The target is aegerolysin Aa-Pri1: AYAQWVIIILHNVGSSPFKIANLGLSWGKLYADGNKDKEVYPSDYNGKTVGPDEKIQINSCGRENASSGTEGSFDIVDPNDGNKTIRHFYWECPWGSKRNTWTPSGSNTKWMVEWSGQNLDSGALGTITVDVLRKGN

The starting minibinder: SDEAKLQFLIAQDDKMNNDELVAAFEEQLAKLIAMGEGVEDNAAELREVFDIVKASDSPQKQSNLKFLLKAVRRVMREERRRRQQGGGHQQQ

None of these binders has been made or assayed; all structures and binding effects are computed predictions.

Were the binder to take on Glu45→Asp and Gln60→Arg, the predicted result would be weaker binding. In helix 3, the shorter aspartate loses the salt bridge to target Lys135. In a binder loop, arginine pairs with target Asp53 but gives up a hydrogen bond to the Val13 backbone. Either substitution could be responsible, and the starting design remains the template, the best so far.

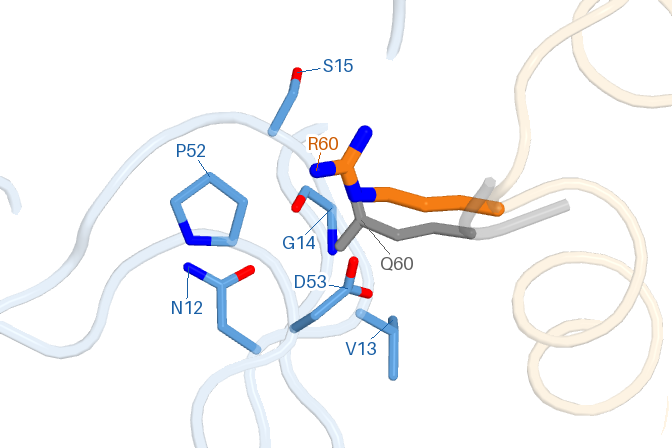
Gln60→Arg near target Val13, Gly14 and Asp53, with the old side chain gray, the new one orange and target residues blue. These views use one predicted model apiece and draw its polar contacts as dashes; a bond that most other predictions lack is treated as absent in the text.

The next change is Glu3→Gln, and the binder's modelled hold is neither tighter nor looser. This helix 1 residue loses its hydrogen bond to the backbone of target Gly117 and now only grazes Gly117 and Gln118, suggesting that the bond is dispensable. The template stands.

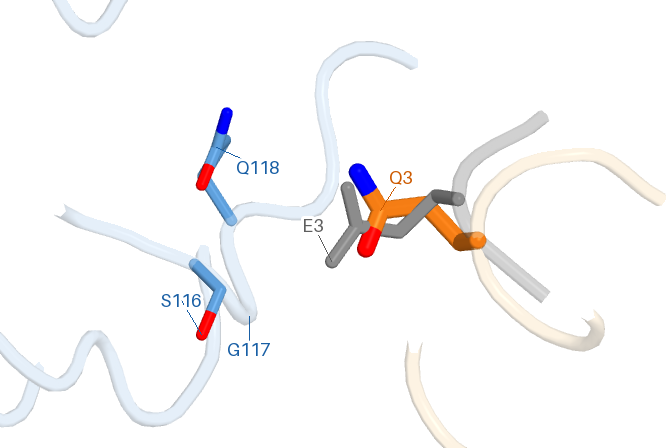
Glu3→Gln beside target Gly117 and Gln118.

Ile52→Glu is predicted to make the binder bind slightly better. The helix 3 isoleucine rests against target Gly136, whereas glutamate scarcely reaches it, so the contacts do not explain the gain. Glu52 enters the template.

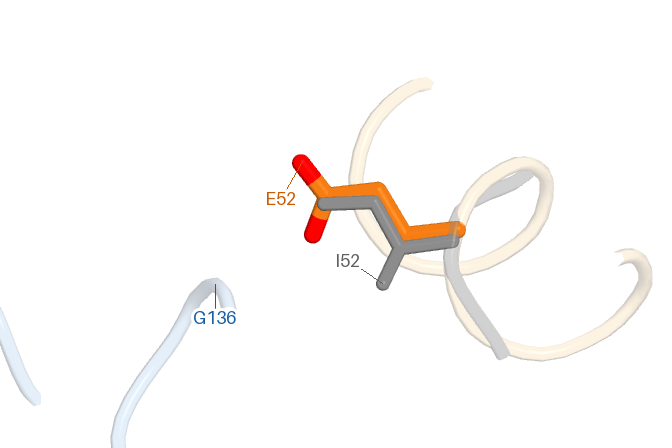
Ile52→Glu beside target Gly136.

In the variant with Gln7→Asp, Phe50→Tyr and Arg82→Gln, computed binding is weaker than in the template. Binder positions 50 and 82 make no lasting target contact before or after. Helix 1 is the likelier cause: position 7 loses its hydrogen bond to target Ser116, and Glu3 lets go of target Gly117. None is kept.

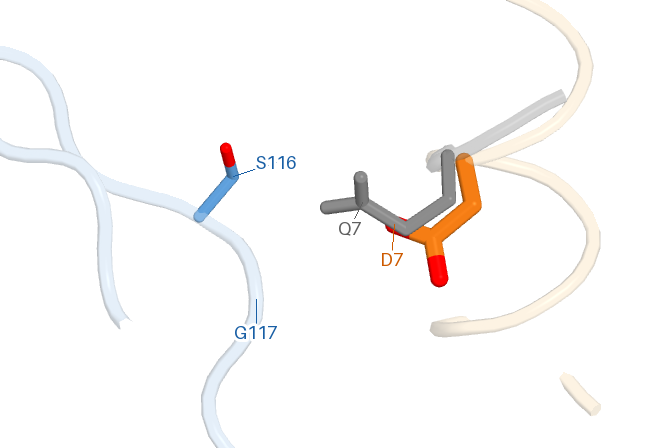
Gln7→Asp near target Ser116 and Gly117.

Were the template to take on Glu3→Tyr, Ile10→Tyr and Phe67→Met, no change in binding would be expected. Tyr3 moves from target Gly117 to Gln118 and Asn119, and Tyr10 settles against target Ser116. In helix 4, methionine retains the ring's contacts with target Met112, Glu114, Asp131 and Leu133 but loses Val13 and Val113. Gains and losses may cancel, and the template is unchanged.

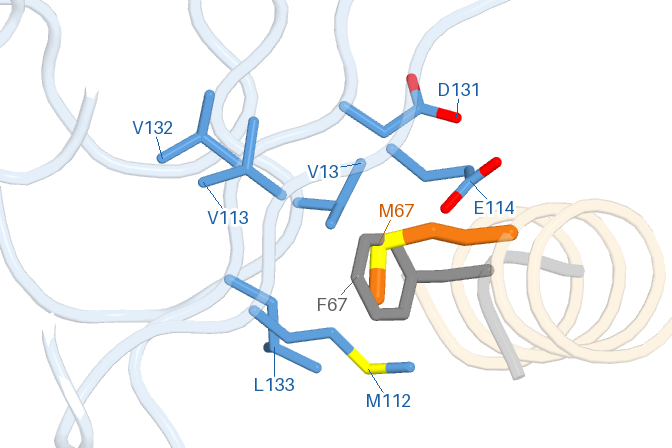
Phe67→Met among target Val13, Met112, Glu114 and Leu133.

With Glu45→Tyr, the predicted hold is far looser, and the substitution is dropped. The ring lies against target Met112 and Lys135 and hydrogen-bonds to the lysine, but the salt bridge is gone. Binder Gln60 also loses its backbone bonds to target Val13 and Gly14. Together with the first round, this suggests that position 45 needs both negative charge and reach.

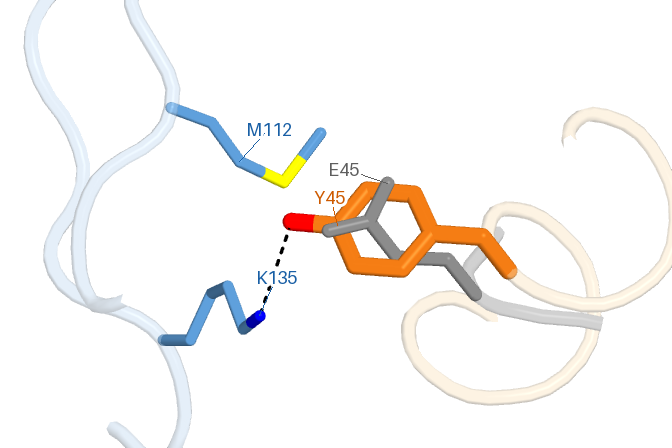
Glu45→Tyr beside target Met112 and Lys135.

Pairing Glu3→Tyr with Lys70→His makes the binder bind worse in the model. Tyr3 forfeits the bond to target Gly117 and this time finds no stable partner. His70, in helix 4, stays against target Glu114 but lacks lysine's salt bridge to Asp131. This round cannot separate the two losses, and neither substitution is kept.

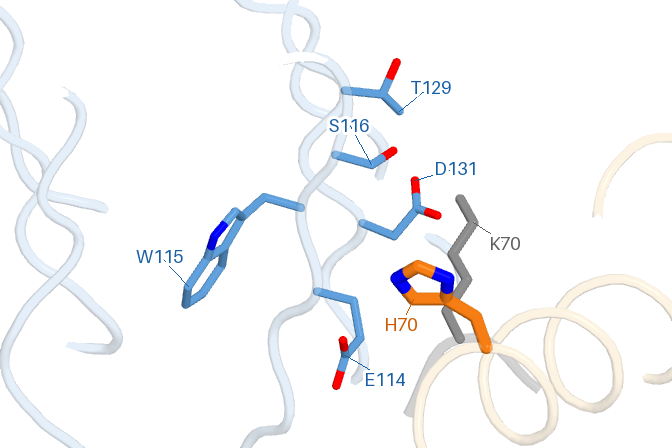
Lys70→His near target Glu114 and Asp131.

In the Gln7→Ser variant, the predicted association is weaker than in the template. The hydrogen bond to target Ser116 disappears, probably because serine is too short to span the gap. As a lone substitution, it shows a contribution from Gln7, which stays.

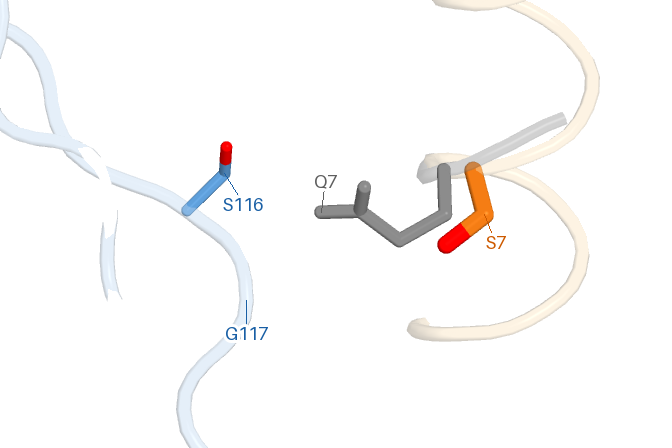
Gln7→Ser near target Ser116 and Gly117.

Were Gln7→Asp to come with Asn64→Ala, computed binding would stay about the same. Asp7 again loses target Ser116, while position 64 in helix 4 only brushes the target with either side chain. New hydrogen bonds, from binder Glu52 to the target's Asn137 backbone and from binder Ser58 to target Ser15, may offset the loss. The template stands.

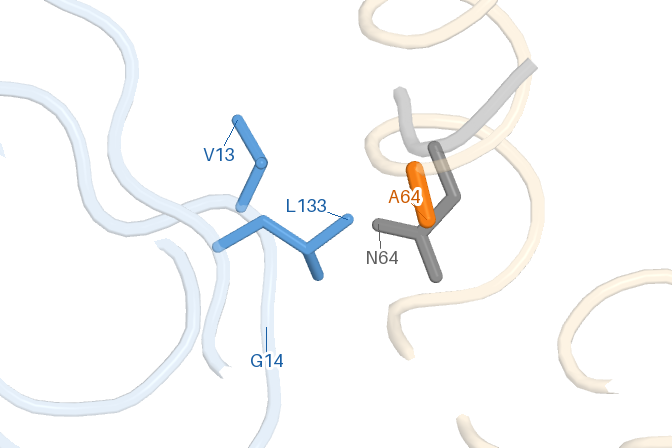
Asn64→Ala near target Val13, Gly14 and Leu133.

The change Gln60→Leu leaves the expected hold neither tighter nor looser, and is not adopted. Leucine's side chain cannot hydrogen-bond to the backbone of target Val13 and Gly14, but it fits against Gly14 and Asp53. On this template, close contact apparently can stand in for those bonds.

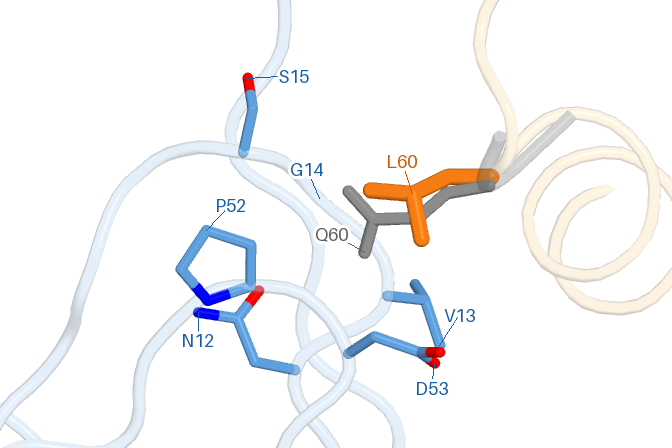
Gln60→Leu near target Val13, Gly14 and Asp53.

Lys70→His alone is predicted to make the binder bind no differently. Histidine trades the salt bridge with target Asp131 for a hydrogen bond to Glu114, and binder Glu52 gains a bond to the target's Asn137 backbone. The earlier loss with His70 therefore seems to depend on the accompanying Tyr3. The template keeps lysine.

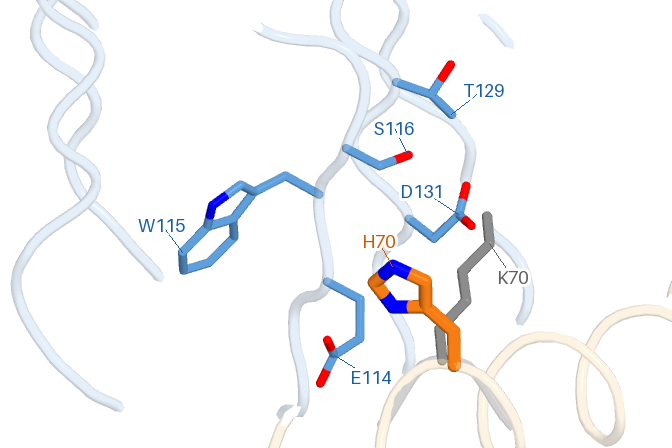
Lys70→His beside target Glu114, Ser116 and Asp131.

In the variant with Leu6→Gln and Phe67→Leu, modelled binding is stronger than in the template. Where Leu6 in helix 1 hardly meets target Ser116, glutamine lies against it and hydrogen-bonds to the backbone of Trp115; an amide suits the exposed backbone of a strand. Leu67 releases target Val13 and Val113 but keeps Met112, Glu114, Asp131 and Leu133. Binder Gln7 now bonds to the target's Gly117 backbone, and binder Glu3 shifts to target Gln118 and Leu120. Both substitutions are carried forward, their separate shares unknown.

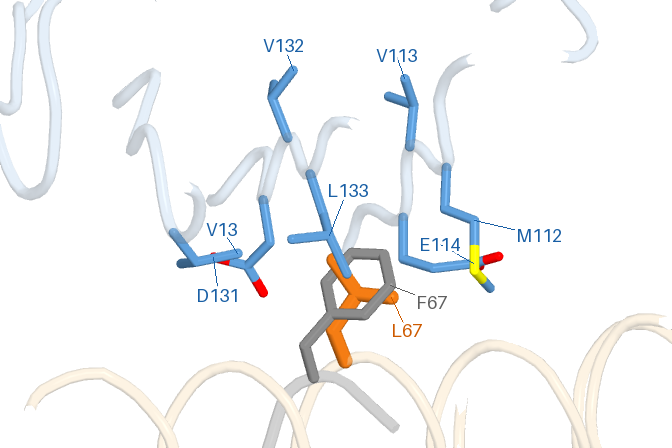
Phe67→Leu among target Met112, Glu114, Asp131 and Leu133.

Were this new template to take on Gln60→Val and Lys70→His, the result would be a large predicted loss of binding. Gln60 now hydrogen-bonds to the backbone of target Val13, Gly14 and Asp53, and valine makes none of these bonds. His70 gains the target's Trp115 backbone but loses the Ser116 hydrogen bond and Asp131 salt bridge. The combined polar losses probably explain the drop, and both substitutions are discarded.

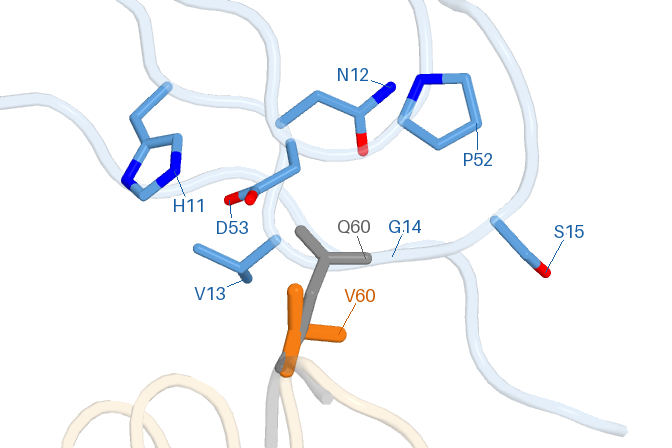
Gln60→Val near target Val13, Gly14 and Asp53.

The next changes are Gln6→Leu and Gln60→Trp, and the computed hold is far looser. Leu6 abandons target Trp115 and Ser116. Tryptophan spreads over target Val13, Gly14, Pro52 and Asp53 without glutamine's hydrogen bonds. Broader contact seems a poor exchange for backbone bonds at both sites, so the glutamines stay.

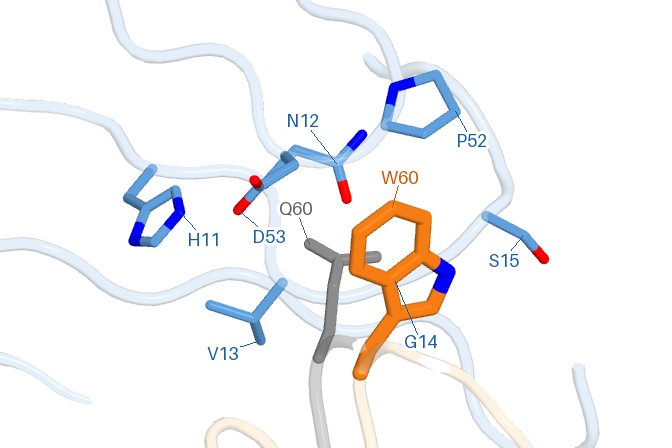
Gln60→Trp near target Val13, Gly14, Pro52 and Asp53.

Together, Gln7→Glu, Gln60→Tyr and Leu68→Val are expected to make the binder bind far worse. Glu7 preserves the bond to target Gly117, and Val68 in helix 4 still meets target Met112. Suspicion falls on Tyr60, which covers the same patch as tryptophan and likewise loses the backbone bonds, although binder Lys70 also loses its bond to target Ser116. The template is retained.

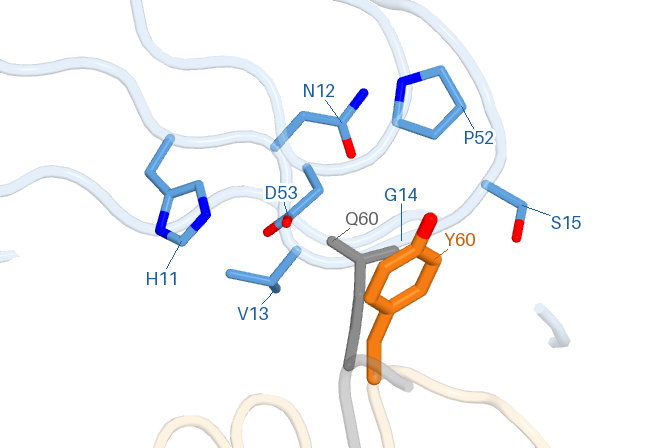
Gln60→Tyr near target Val13, Gly14, Pro52 and Asp53.

In the variant with Gln6→Met and Leu67→Phe, predicted binding is weaker than in the template. Methionine stays against target Ser116 but lacks the Trp115 backbone bond. Phenylalanine regains target Val13 and Val113, and binder Glu3 and Gln7 return to their former partners. The pairing of Gln6 with Leu67 is again favored and stays, though neither is tested alone.

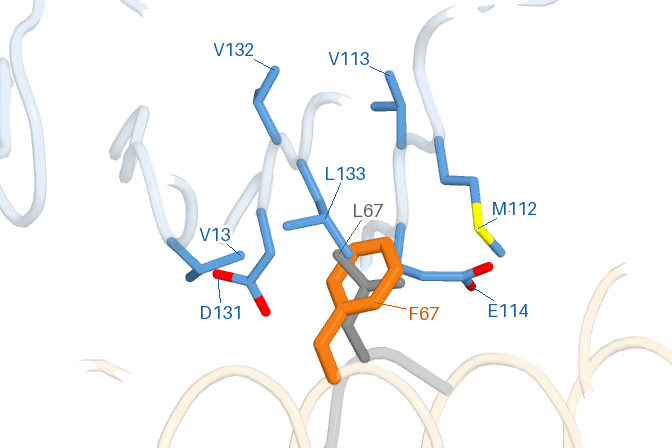
Leu67→Phe among target Val13, Met112, Val113 and Leu133.

Were the binder to take on Asn64→Gln, Met76→Gln and Gln84→Ala, the predicted result would be a slight improvement. Asn64 touches only target Leu133; the longer glutamine also lies against target Val13 and hydrogen-bonds to its backbone and to Asn137. Binder positions 76 and 84, further along helix 4, make no persistent target contact, so Gln64 is the likeliest contributor. All three are kept.

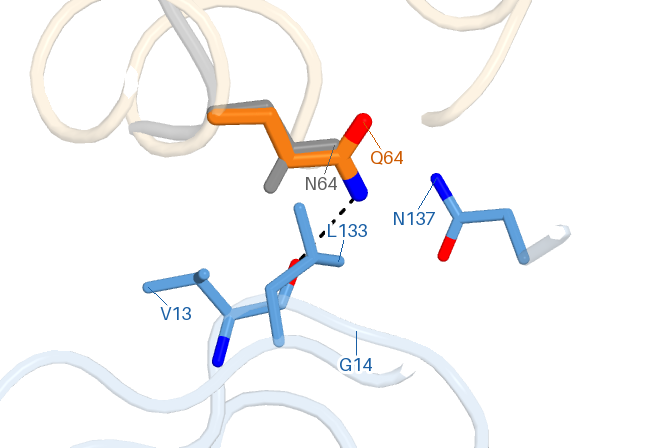
Asn64→Gln near target Val13, Leu133 and Asn137.

The best design overall carries Leu6→Gln, Ile52→Glu, Asn64→Gln, Phe67→Leu, Met76→Gln and Gln84→Ala. It is predicted to bind far better than the starting design, and its interface is modelled with confidence.

The final sequence: SDEAKQQFLIAQDDKMNNDELVAAFEEQLAKLIAMGEGVEDNAAELREVFDEVKASDSPQKQSQLKLLLKAVRRVQREERRRRAQGGGHQQQ

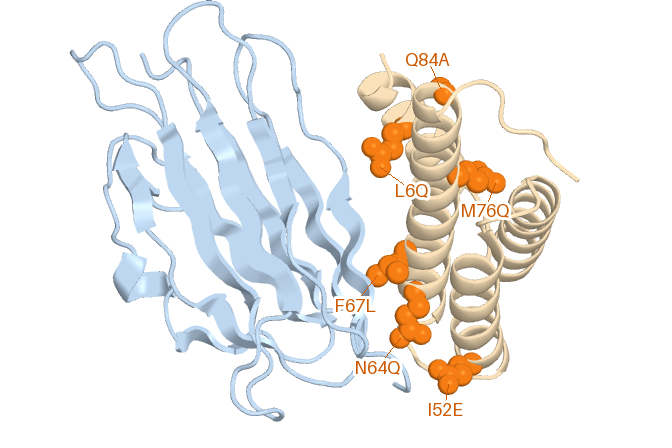
The final complex, with the target pale blue, the binder pale orange and side chains that differ from the start as orange spheres.

Against this target, the predictions favor a modest nonpolar center ringed by long polar side chains. Binder Val49, Leu67 and Leu68 gather on target Met112, and position 67 needs no aromatic ring. Around them, binder glutamines reach the target's backbone: Gln6 to Trp115, Gln7 to Gly117, Gln64 to Val13, and Gln60 to Val13, Gly14 and Asp53. Salt bridges join binder Glu45, Lys70 and Arg74 to target Lys135, Asp131 and Glu114, respectively. Glu45 appears important, Lys70 can give way to histidine in at least one setting, and Arg74 is untested. Glutamate is slightly preferred to isoleucine at binder position 52.

The predictions argue against shortening or neutralizing binder Glu45, and against shortening Gln7 without compensation elsewhere. They also disfavor combinations that put a nonpolar residue at position 6, or arginine, valine or an aromatic ring at position 60, although leucine alone at 60 is tolerated on an earlier template. In general, they reward a side chain that reaches its polar partner over one that merely covers more surface.